A phenylalanine on a loop of archaeal elongation factor 1-beta is the most distinctive residue of this site, and both variable domains of the starting antibody Fv gather around it. All structures and binding effects described here come from computation, and none has been measured.

Target: MGITAVKMKLMPSSPEIDLDQIKEKSKELIEKNNGKNCNFEEEPIAFGLKAIIISFAWPEKQELEPLEKELKEIEDVSSVELIDIRRAFG

Starting Fv: VH: EVQLVQSGAEVKKPGESLKISCKGSGYSFTIHNIGWVRQMPGEGLEWLGIIVPYNGETKYSPSFQGQVTISVDKSINTAYLHWSSLKASDTAMYFCARVVVPKSDTPHPVFKLDPWGQGTLVTVSS VL: EIQMTQSPSTLSASVGDRVTITCRASQSISNNLAWYQQKPGKAPKLLIYKASTLHSGVPSRFSASGSGTEFTLTISGLQPDDFATYYCQQSYDDQFAFGQGTKVEIK

Computed backbone of the complex, before any changes:
């Protein structure tokens, strides 16, 4: 079974947004769609905004576009970027 | 209705101090940032800087760094622009605007200014 | 520092005309561009953001396009209410520079 290592960058819509709530919702959506091993990092961007970097494992033959759409629909998320996608080896 | 209401026009002499205000209503004030814009008589718009009401952080345009102070009192939903010593060259219209991050299909955050305050005319003359 | 240059500085037009205003950035700003309209003695108001997205309540005769370094604002079928000064603004970096403005005057 092939897996893909994915990194996505999510931007909140406001400096005061609780990033933990976005992380939890993102994890639910990823796991609901057979993603695994979610890991989160925060990256300061500008003007009090912090991006969330999500790393996760994704089934190789499964499309990412539906997940990207669901993540963009999270109320407090202003943008979603696919920043890295790699085949897992070993 | 989301509104930014600014303090009234000011007539001052060089060397005097001044603090003008921008009061937000109709939204949760700390959700969005506040920017300040200068327009000198007969001229275009110039970005002065931004404040993050949630945590008080500021970022000034290099041209204005050290010349004005931007501050906020979030308990009364008000941002301020402050001069410790006015110059005749500070004569201008000053606008505040709410800085909003809309949803975007691109990876870099996009900003828009909406709404704007009505403006505060500051006149500095001997 | 990202510089924003508008052209033309002044444009004379008649009601019903199609007018185009250009904004050029000194480096790529992706789609991080907004357009504002200002009438004398009034605050600017938002017309377009994300380079081409029409702000709520703005008439459909306004449209915009561009990305990277070249952007245009078009008014199709100019109306009396549209005689004003128009500004572009980049929000790609933390300096949020405006273009110098384009005044649309009645011919």
């Amino acid at each position: 079974m092939g897996i893909t290592a994915v990194k996505m960058k999510l931007m909140p819509s406001s400096p005061e947004i609780d990033l933990d709530q976005i992380k939890e919702k993102s994890k639910e959506l990823i796991e609901k769609n057979n993603g695994k091993n979610c890991n989160f990092e925060e990256e300061p961007i500008a003007f009090g905004l912090k991006a969330i970097i999500i790393s996760f494992a994704w089934p190789e033959k499964q499309e990412l576009e539906p997940l990207e759409k669901e993540l963009k629909e999270i109320e407090d998320v202003s943008s979603v970027e696919l920043i890295d996608i790699r085949r897992a080896f070993g | 209705e989301v509104q930014l209401v600014q303090s009234g026009a000011e007539v001052k002499k060089p060397g005097e101090s001044l603090k003008i205000s921008c009061k937000g209503s109709g939204y949760s004030f700390t959700i969005h940032n506040i920017g300040w814009v200068r327009q000198m008589p007969g001229e275009g718009l110039e970005w002065l800087g931004i404040i993050v009401p949630y945590n008080g952080e500021t970022k000034y345009s290099p041209s204005f760094q050290g010349q004005v102070t931007i501050s906020v009192d979030k308990s009364i939903n008000t941002a301020y622009l402050h001069w410790s010593s006015l110059k005749a060259s500070d004569t201008a219209m000053y606008f505040c605007a709410r800085v909003v991050v809309p949803k975007s299909d691109t990876p870099h955050p996009v900003f828009k200014l909406d709404p704007w305050g009505q403006g505060t005319l500051v006149t500095v003359s001997s | 520092e990202i510089q924003m240059t508008q052209s033309p500085s002044t444009l004379s037009a008649s009601v019903g005309d199609r007018v185009t205003i250009t904004c050029r950035a000194s480096q790529s700003i992706s789609n991080n561009l907004a357009w504002y309209q200002q009438k004398p003695g009034k605050a600017p108001k938002l017309l377009i953001y994300k380079a081409s997205t029409l702000h709520s309540g703005v008439p459909s005769r306004f449209s915009a396009s561009g990305s990277g370094t070249e952007f245009t604002l078009t008014i199709s079928g100019l109306q009396p209410d549209d005689f004003a000064t128009y500004y572009c603004q980049q929000s790609y970096d933390d300096q949020f520079a405006f273009g110098q403005g384009t005044k649309v005057e009645i011919k």

Binder residues carry H: or L: for the heavy or light chain, and target residues have no prefix. Numbering is sequential along each chain. Each mutant is made from, and compared with, the parent, the best design so far.

At the start, that phenylalanine, Phe47, is surrounded by H:Ile50, H:Val52, H:Lys59, H:Phe111, L:Asp94 and L:Phe96. CDR-H1 meets the loop at Ser14 and Glu16. In CDR-H3, H:Lys103 hydrogen bonds to the backbone of Lys72, Ile74 and Val77, while H:Ser104 pairs backbone to backbone with Ser78.

The first mutant takes H:proline 107 to leucine, L:aspartate 94 to leucine and L:phenylalanine 96 to valine. Computed binding goes down sharply. The proline rests on Glu81 in the parent and both light-chain residues touch Phe47, but the mutant yields no reliable complex. A looser CDR-H3 or a missing aromatic partner for Phe47 could be responsible.

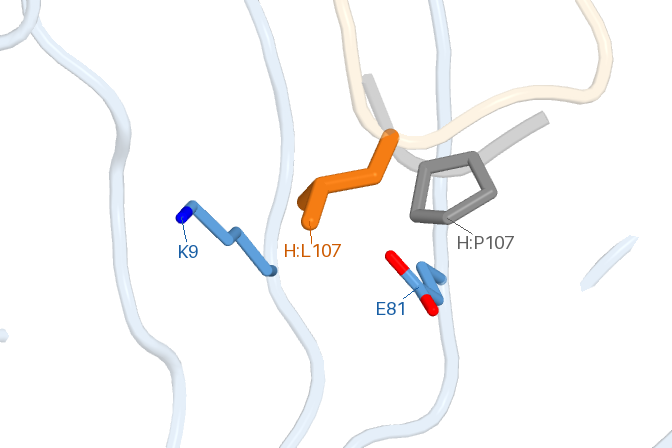
H:proline 107 to leucine near Lys9 and Glu81, with the old side chain gray, the new one orange and target residues blue. Here and below, any dashes link polar atoms that lie close in one sampled model; a bond that most other predictions lack is treated as absent in the text.

Changing H:asparagine 33 to tyrosine and H:tyrosine 54 to isoleucine brings a large predicted loss. The asparagine hydrogen bonds to the Phe47 backbone, and the tyrosine, in CDR-H2, covers Pro15 and Glu16. With the mutant's placement uncertain, contacts cannot explain the result.

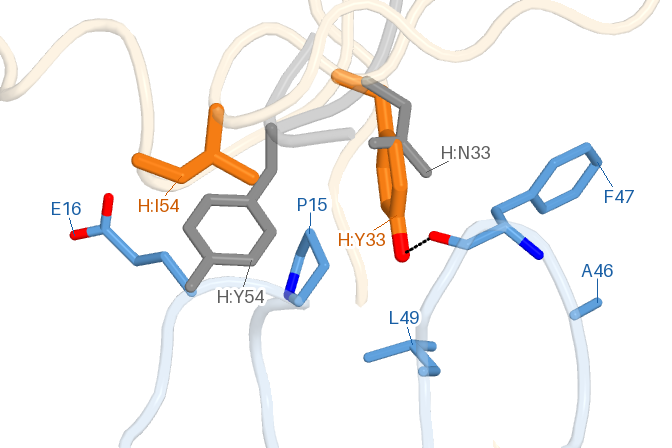
H:asparagine 33 to tyrosine and H:tyrosine 54 to isoleucine, with Pro15, Glu16 and Phe47.

With H:proline 109 to asparagine and H:phenylalanine 111 to threonine, computed binding goes far down. These CDR-H3 positions originally cover Met11, Phe47 and Leu49. No dependable model emerges, but small polar side chains are plausibly poor partners for such a hydrophobic patch.

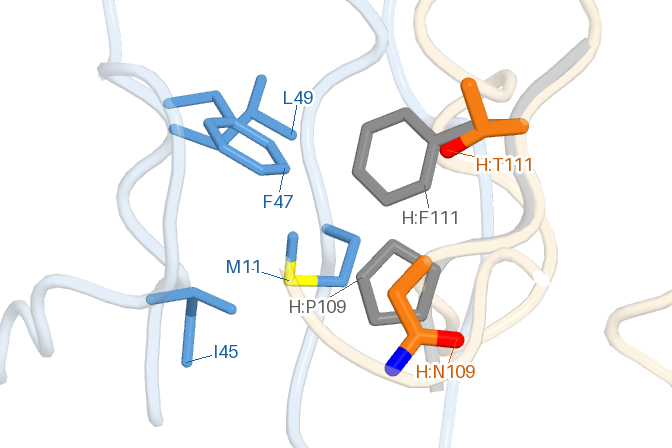
H:proline 109 to asparagine and H:phenylalanine 111 to threonine, laid onto the parent's pose near Met11, Phe47 and Leu49.

H:asparagine 55 to leucine, paired with H:aspartate 105 to glutamine, gives a large predicted loss. The original residues only graze Gly48 and Lys72, respectively, and the mutant cannot be placed with confidence. Such slight contacts explain little, though removing an acid near a lysine may matter.

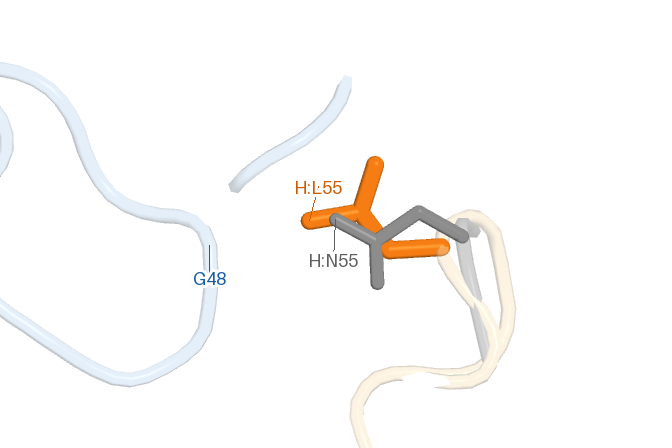
H:asparagine 55 to leucine, laid onto the parent's pose beside Gly48.

The next mutant combines H:valine 101 to isoleucine, H:proline 102 to serine and L:aspartate 94 to isoleucine. The predicted loss is large. In the parent, the valine brushes Pro12, Ser13, Leu49 and Ser78, the proline brushes Ser78, and the aspartate lies against Phe47. Lacking a credible complex, no single substitution can be blamed.

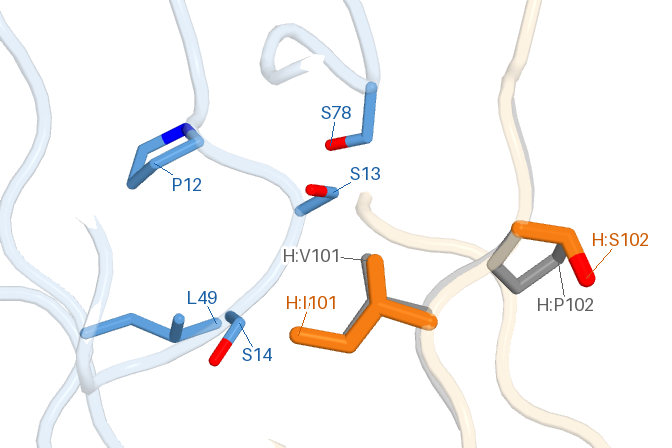
H:valine 101 to isoleucine and H:proline 102 to serine, near Ser13, Leu49 and Ser78.

In CDR-H1, H:isoleucine 31 to histidine and H:asparagine 33 to threonine make computed binding go up. Position 31 keeps its backbone hydrogen bond to Ser14, adds another to Glu16, and now packs against Ser14 instead of Glu16. Unlike isoleucine, histidine also bonds to Ser14 through its side chain, which probably suits this polar loop. Threonine retains the bond to the Phe47 backbone and packs on that residue, although H:Val52 and H:Lys59 let go of it. This mutant becomes the parent.

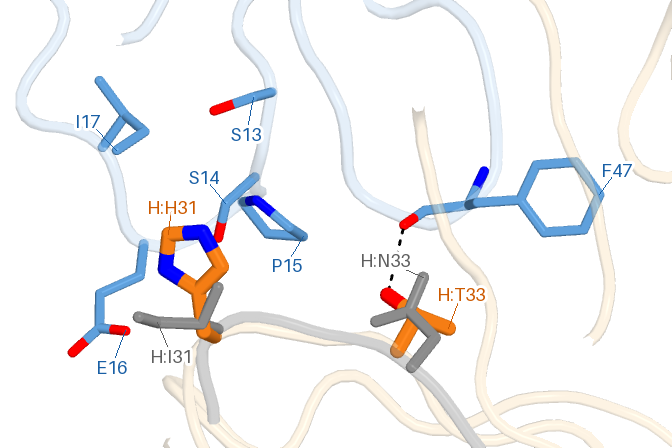
H:isoleucine 31 to histidine and H:asparagine 33 to threonine, with Ser14, Glu16 and Phe47.

Taking H:histidine 31 to arginine, H:threonine 33 to tyrosine and H:valine 110 to glutamine produces a predicted gain. Arginine gives up the side-chain bond to Ser14 and the backbone bond to Glu16, but bonds to Ser13 and reaches Asp76 for a salt bridge. Tyrosine spans Pro15 and Phe47 while still bonding to the Phe47 backbone, and H:Val52 and H:Lys59 return to Phe47. Position 110 has no lasting contact before or after, so the new charge pair and broader packing are the likelier causes. Tyrosine 33, earlier part of a large predicted loss, evidently depends on its context. All three substitutions carry forward.

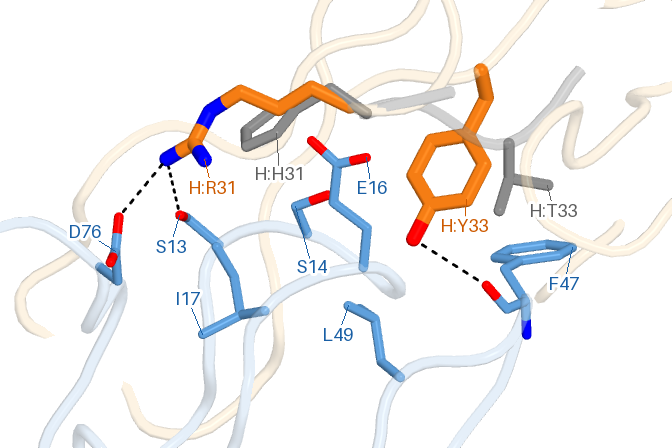
H:histidine 31 to arginine and H:threonine 33 to tyrosine, with Ser13, Ser14, Phe47 and Asp76.

Computed binding goes down with H:threonine 30 to isoleucine and L:aspartate 94 to glycine. Isoleucine touches Glu16 but has no hydroxyl to keep threonine's hydrogen bond, and glycine scarcely reaches Phe47. H:Arg31 gains a salt bridge to Glu16 while losing its bond to Ser13, and H:Glu57 bonds to the Gly48 backbone, apparently without making up the difference.

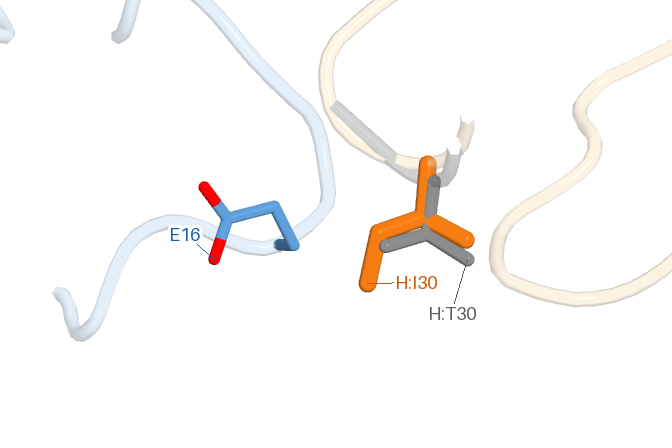
H:threonine 30 to isoleucine beside Glu16.

For H:valine 52 to tryptophan with H:proline 107 to tyrosine, the result is a large predicted loss. Valine fits against Pro15 and Phe47, where tryptophan may be too bulky, and the proline on Glu81 is again replaced. Crowding remains a guess, since the mutant has no trustworthy binding geometry.

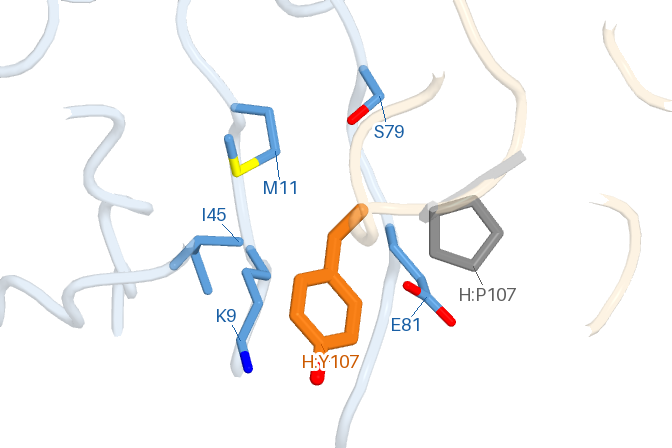
H:proline 107 to tyrosine near Lys9, Met11 and Glu81.

When H:serine 28 to asparagine accompanies H:glutamate 57 to aspartate, computed binding goes down. Asparagine turns a glancing contact with Glu16 into a hydrogen bond, while the shorter aspartate loses a light touch on Phe47 and Gly48. These changes do not clearly explain the outcome, and an added hydrogen bond need not bring a predicted gain.

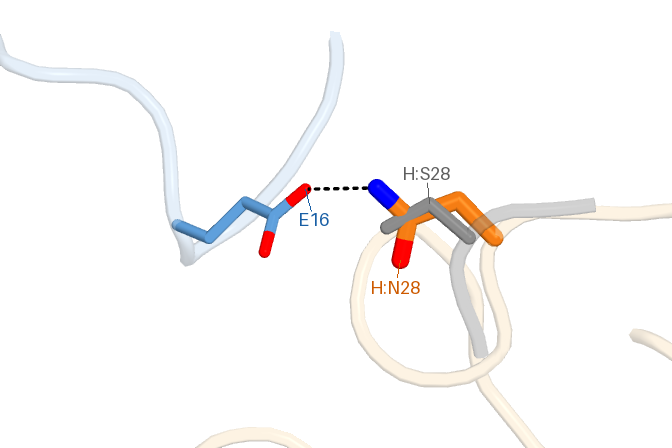
H:serine 28 to asparagine beside Glu16.

H:serine 28 to glycine and H:serine 104 to threonine leave computed binding about level, so the parent stays. Glycine drops the marginal Glu16 contact, and H:Pro109 picks up Ile45. Threonine preserves the pairing with Ser78, as expected of a bond between backbones.

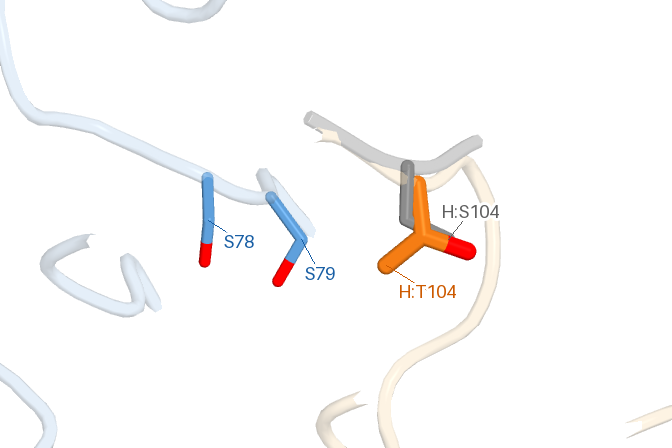
H:serine 104 to threonine near Ser78 and Ser79.

A mutant carrying H:threonine 30 to tyrosine, H:serine 104 to threonine and L:aspartate 94 to lysine shows a predicted loss. Tyrosine forfeits the Glu16 hydrogen bond and only skims Ser14, Pro15 and Glu16. Lysine packs on Ala46 as well as Phe47, but reverses the charge. Threonine 104 still pairs with Ser78 and was tolerated before, which points toward the other two substitutions.

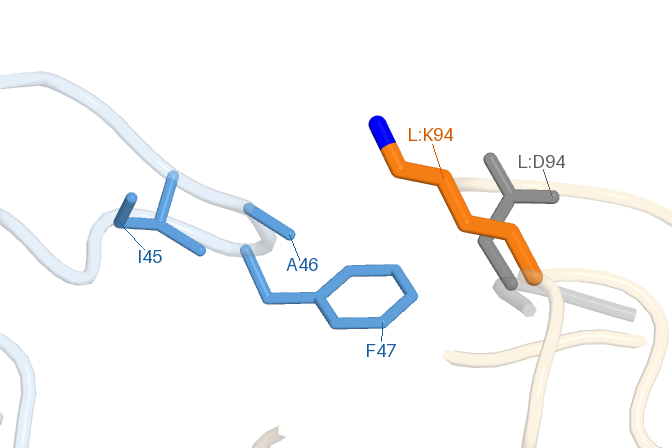
L:aspartate 94 to lysine near Ile45, Ala46 and Phe47.

Combining H:serine 28 to glycine with H:tyrosine 54 to isoleucine makes little difference to computed binding. Position 28 again leaves Glu16, and isoleucine covers Pro15 and Glu16 as tyrosine does, suggesting that an aromatic ring is dispensable here. Neither substitution is kept from this mutant.

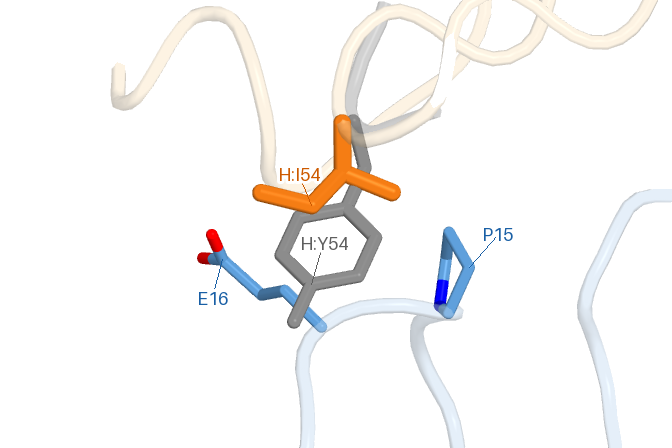
H:tyrosine 54 to isoleucine against Pro15 and Glu16.

With H:tyrosine 54 to isoleucine and H:valine 101 to isoleucine, computed binding goes up. Position 54 keeps its contacts. Isoleucine 101 holds valine's packing on Ser13 and extends to Leu49, which H:Pro109 now also meets. Because isoleucine 54 appeared neutral in the previous mutant, the extra carbon at 101 is the likelier contributor, though it is never tested alone and earlier featured in a large predicted loss. This pair defines the new parent.

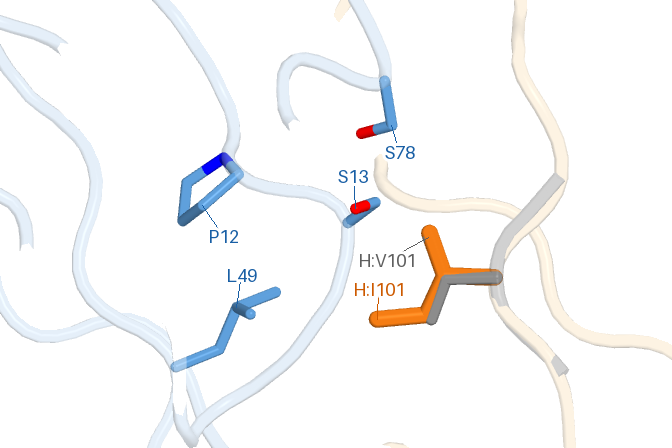
H:valine 101 to isoleucine among Pro12, Ser13, Leu49 and Ser78.

A predicted loss follows H:histidine 108 to isoleucine and L:aspartate 94 to isoleucine. Neither residue at 108 holds a contact with the target. Isoleucine 94 still touches Phe47, but H:Phe111 and L:Phe96 both lose their packing on it. That disturbance probably outweighs new contacts from H:Glu57 to Phe47 and from the H:Arg31 backbone to Glu16.

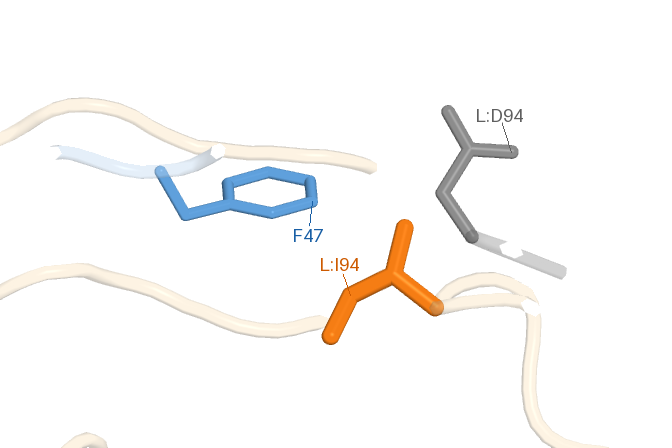
L:aspartate 94 to isoleucine beside Phe47.

Substituting H:proline 102 to valine and H:threonine 106 to serine leaves computed binding essentially unchanged, and the parent stands. Old and new residues alike only graze Ser78 and Ser79, respectively. H:Pro109 slips off Leu49 at no evident cost.

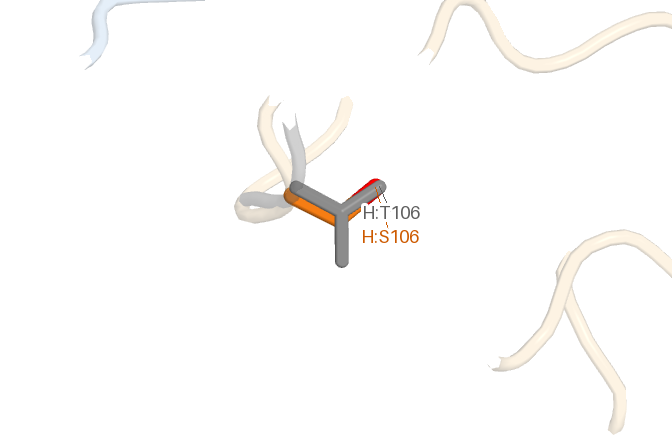
Close-up of H:threonine 106 to serine, with no target residue near enough to draw.

The best design overall carries H:Arg31, H:Tyr33, H:Ile54, H:Ile101 and H:Gln110, with the light chain unchanged. It shows a large predicted gain over the start, and its modelled interface is moderately confident.

Final Fv: VH: EVQLVQSGAEVKKPGESLKISCKGSGYSFTRHYIGWVRQMPGEGLEWLGIIVPINGETKYSPSFQGQVTISVDKSINTAYLHWSSLKASDTAMYFCARVVIPKSDTPHPQFKLDPWGQGTLVTVSS VL: EIQMTQSPSTLSASVGDRVTITCRASQSISNNLAWYQQKPGKAPKLLIYKASTLHSGVPSRFSASGSGTEFTLTISGLQPDDFATYYCQQSYDDQFAFGQGTKVEIK

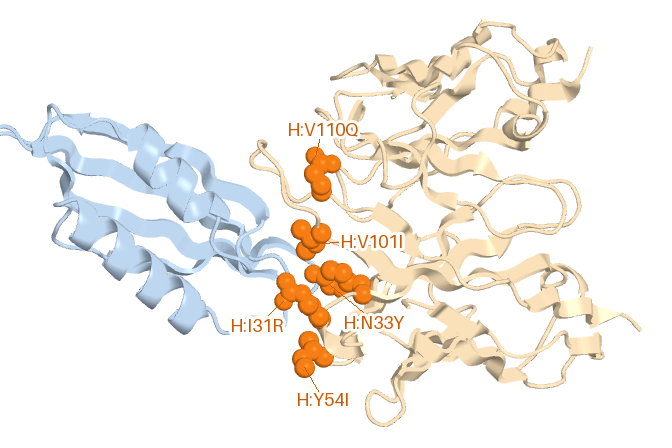
The whole final complex, with the target pale blue, the binder pale orange and side chains that differ from the start as orange spheres.

The predictions favor a binder that encloses Phe47, with aromatics at H:33, H:111 and L:96 and a compact hydrophobic residue at H:52. On the neighboring loop they favor a small hydrogen-bond donor at H:30 for Glu16, and a long cation at H:31 that reaches Ser13 and Asp76. Tyrosine or isoleucine at H:54 can cover Pro15. In CDR-H3, the favored arrangement has isoleucine 101 against Leu49, lysine 103 bonding to the target backbone, serine or threonine 104 pairing with Ser78, aspartate 105 forming a salt bridge with Lys72, and prolines 107 and 109 on Glu81 and Met11.

The predictions disfavor bulk at H:52, small polar residues over Met11 and Leu49, and loss of the hydrogen bond from H:30. Every mutant replacing H:Pro107 or L:Asp94 also shows a predicted loss. All these cautions come from combined substitutions, so they mark risks without isolating causes. H:28, H:102 and H:106 appear more forgiving, though only for some substitutions.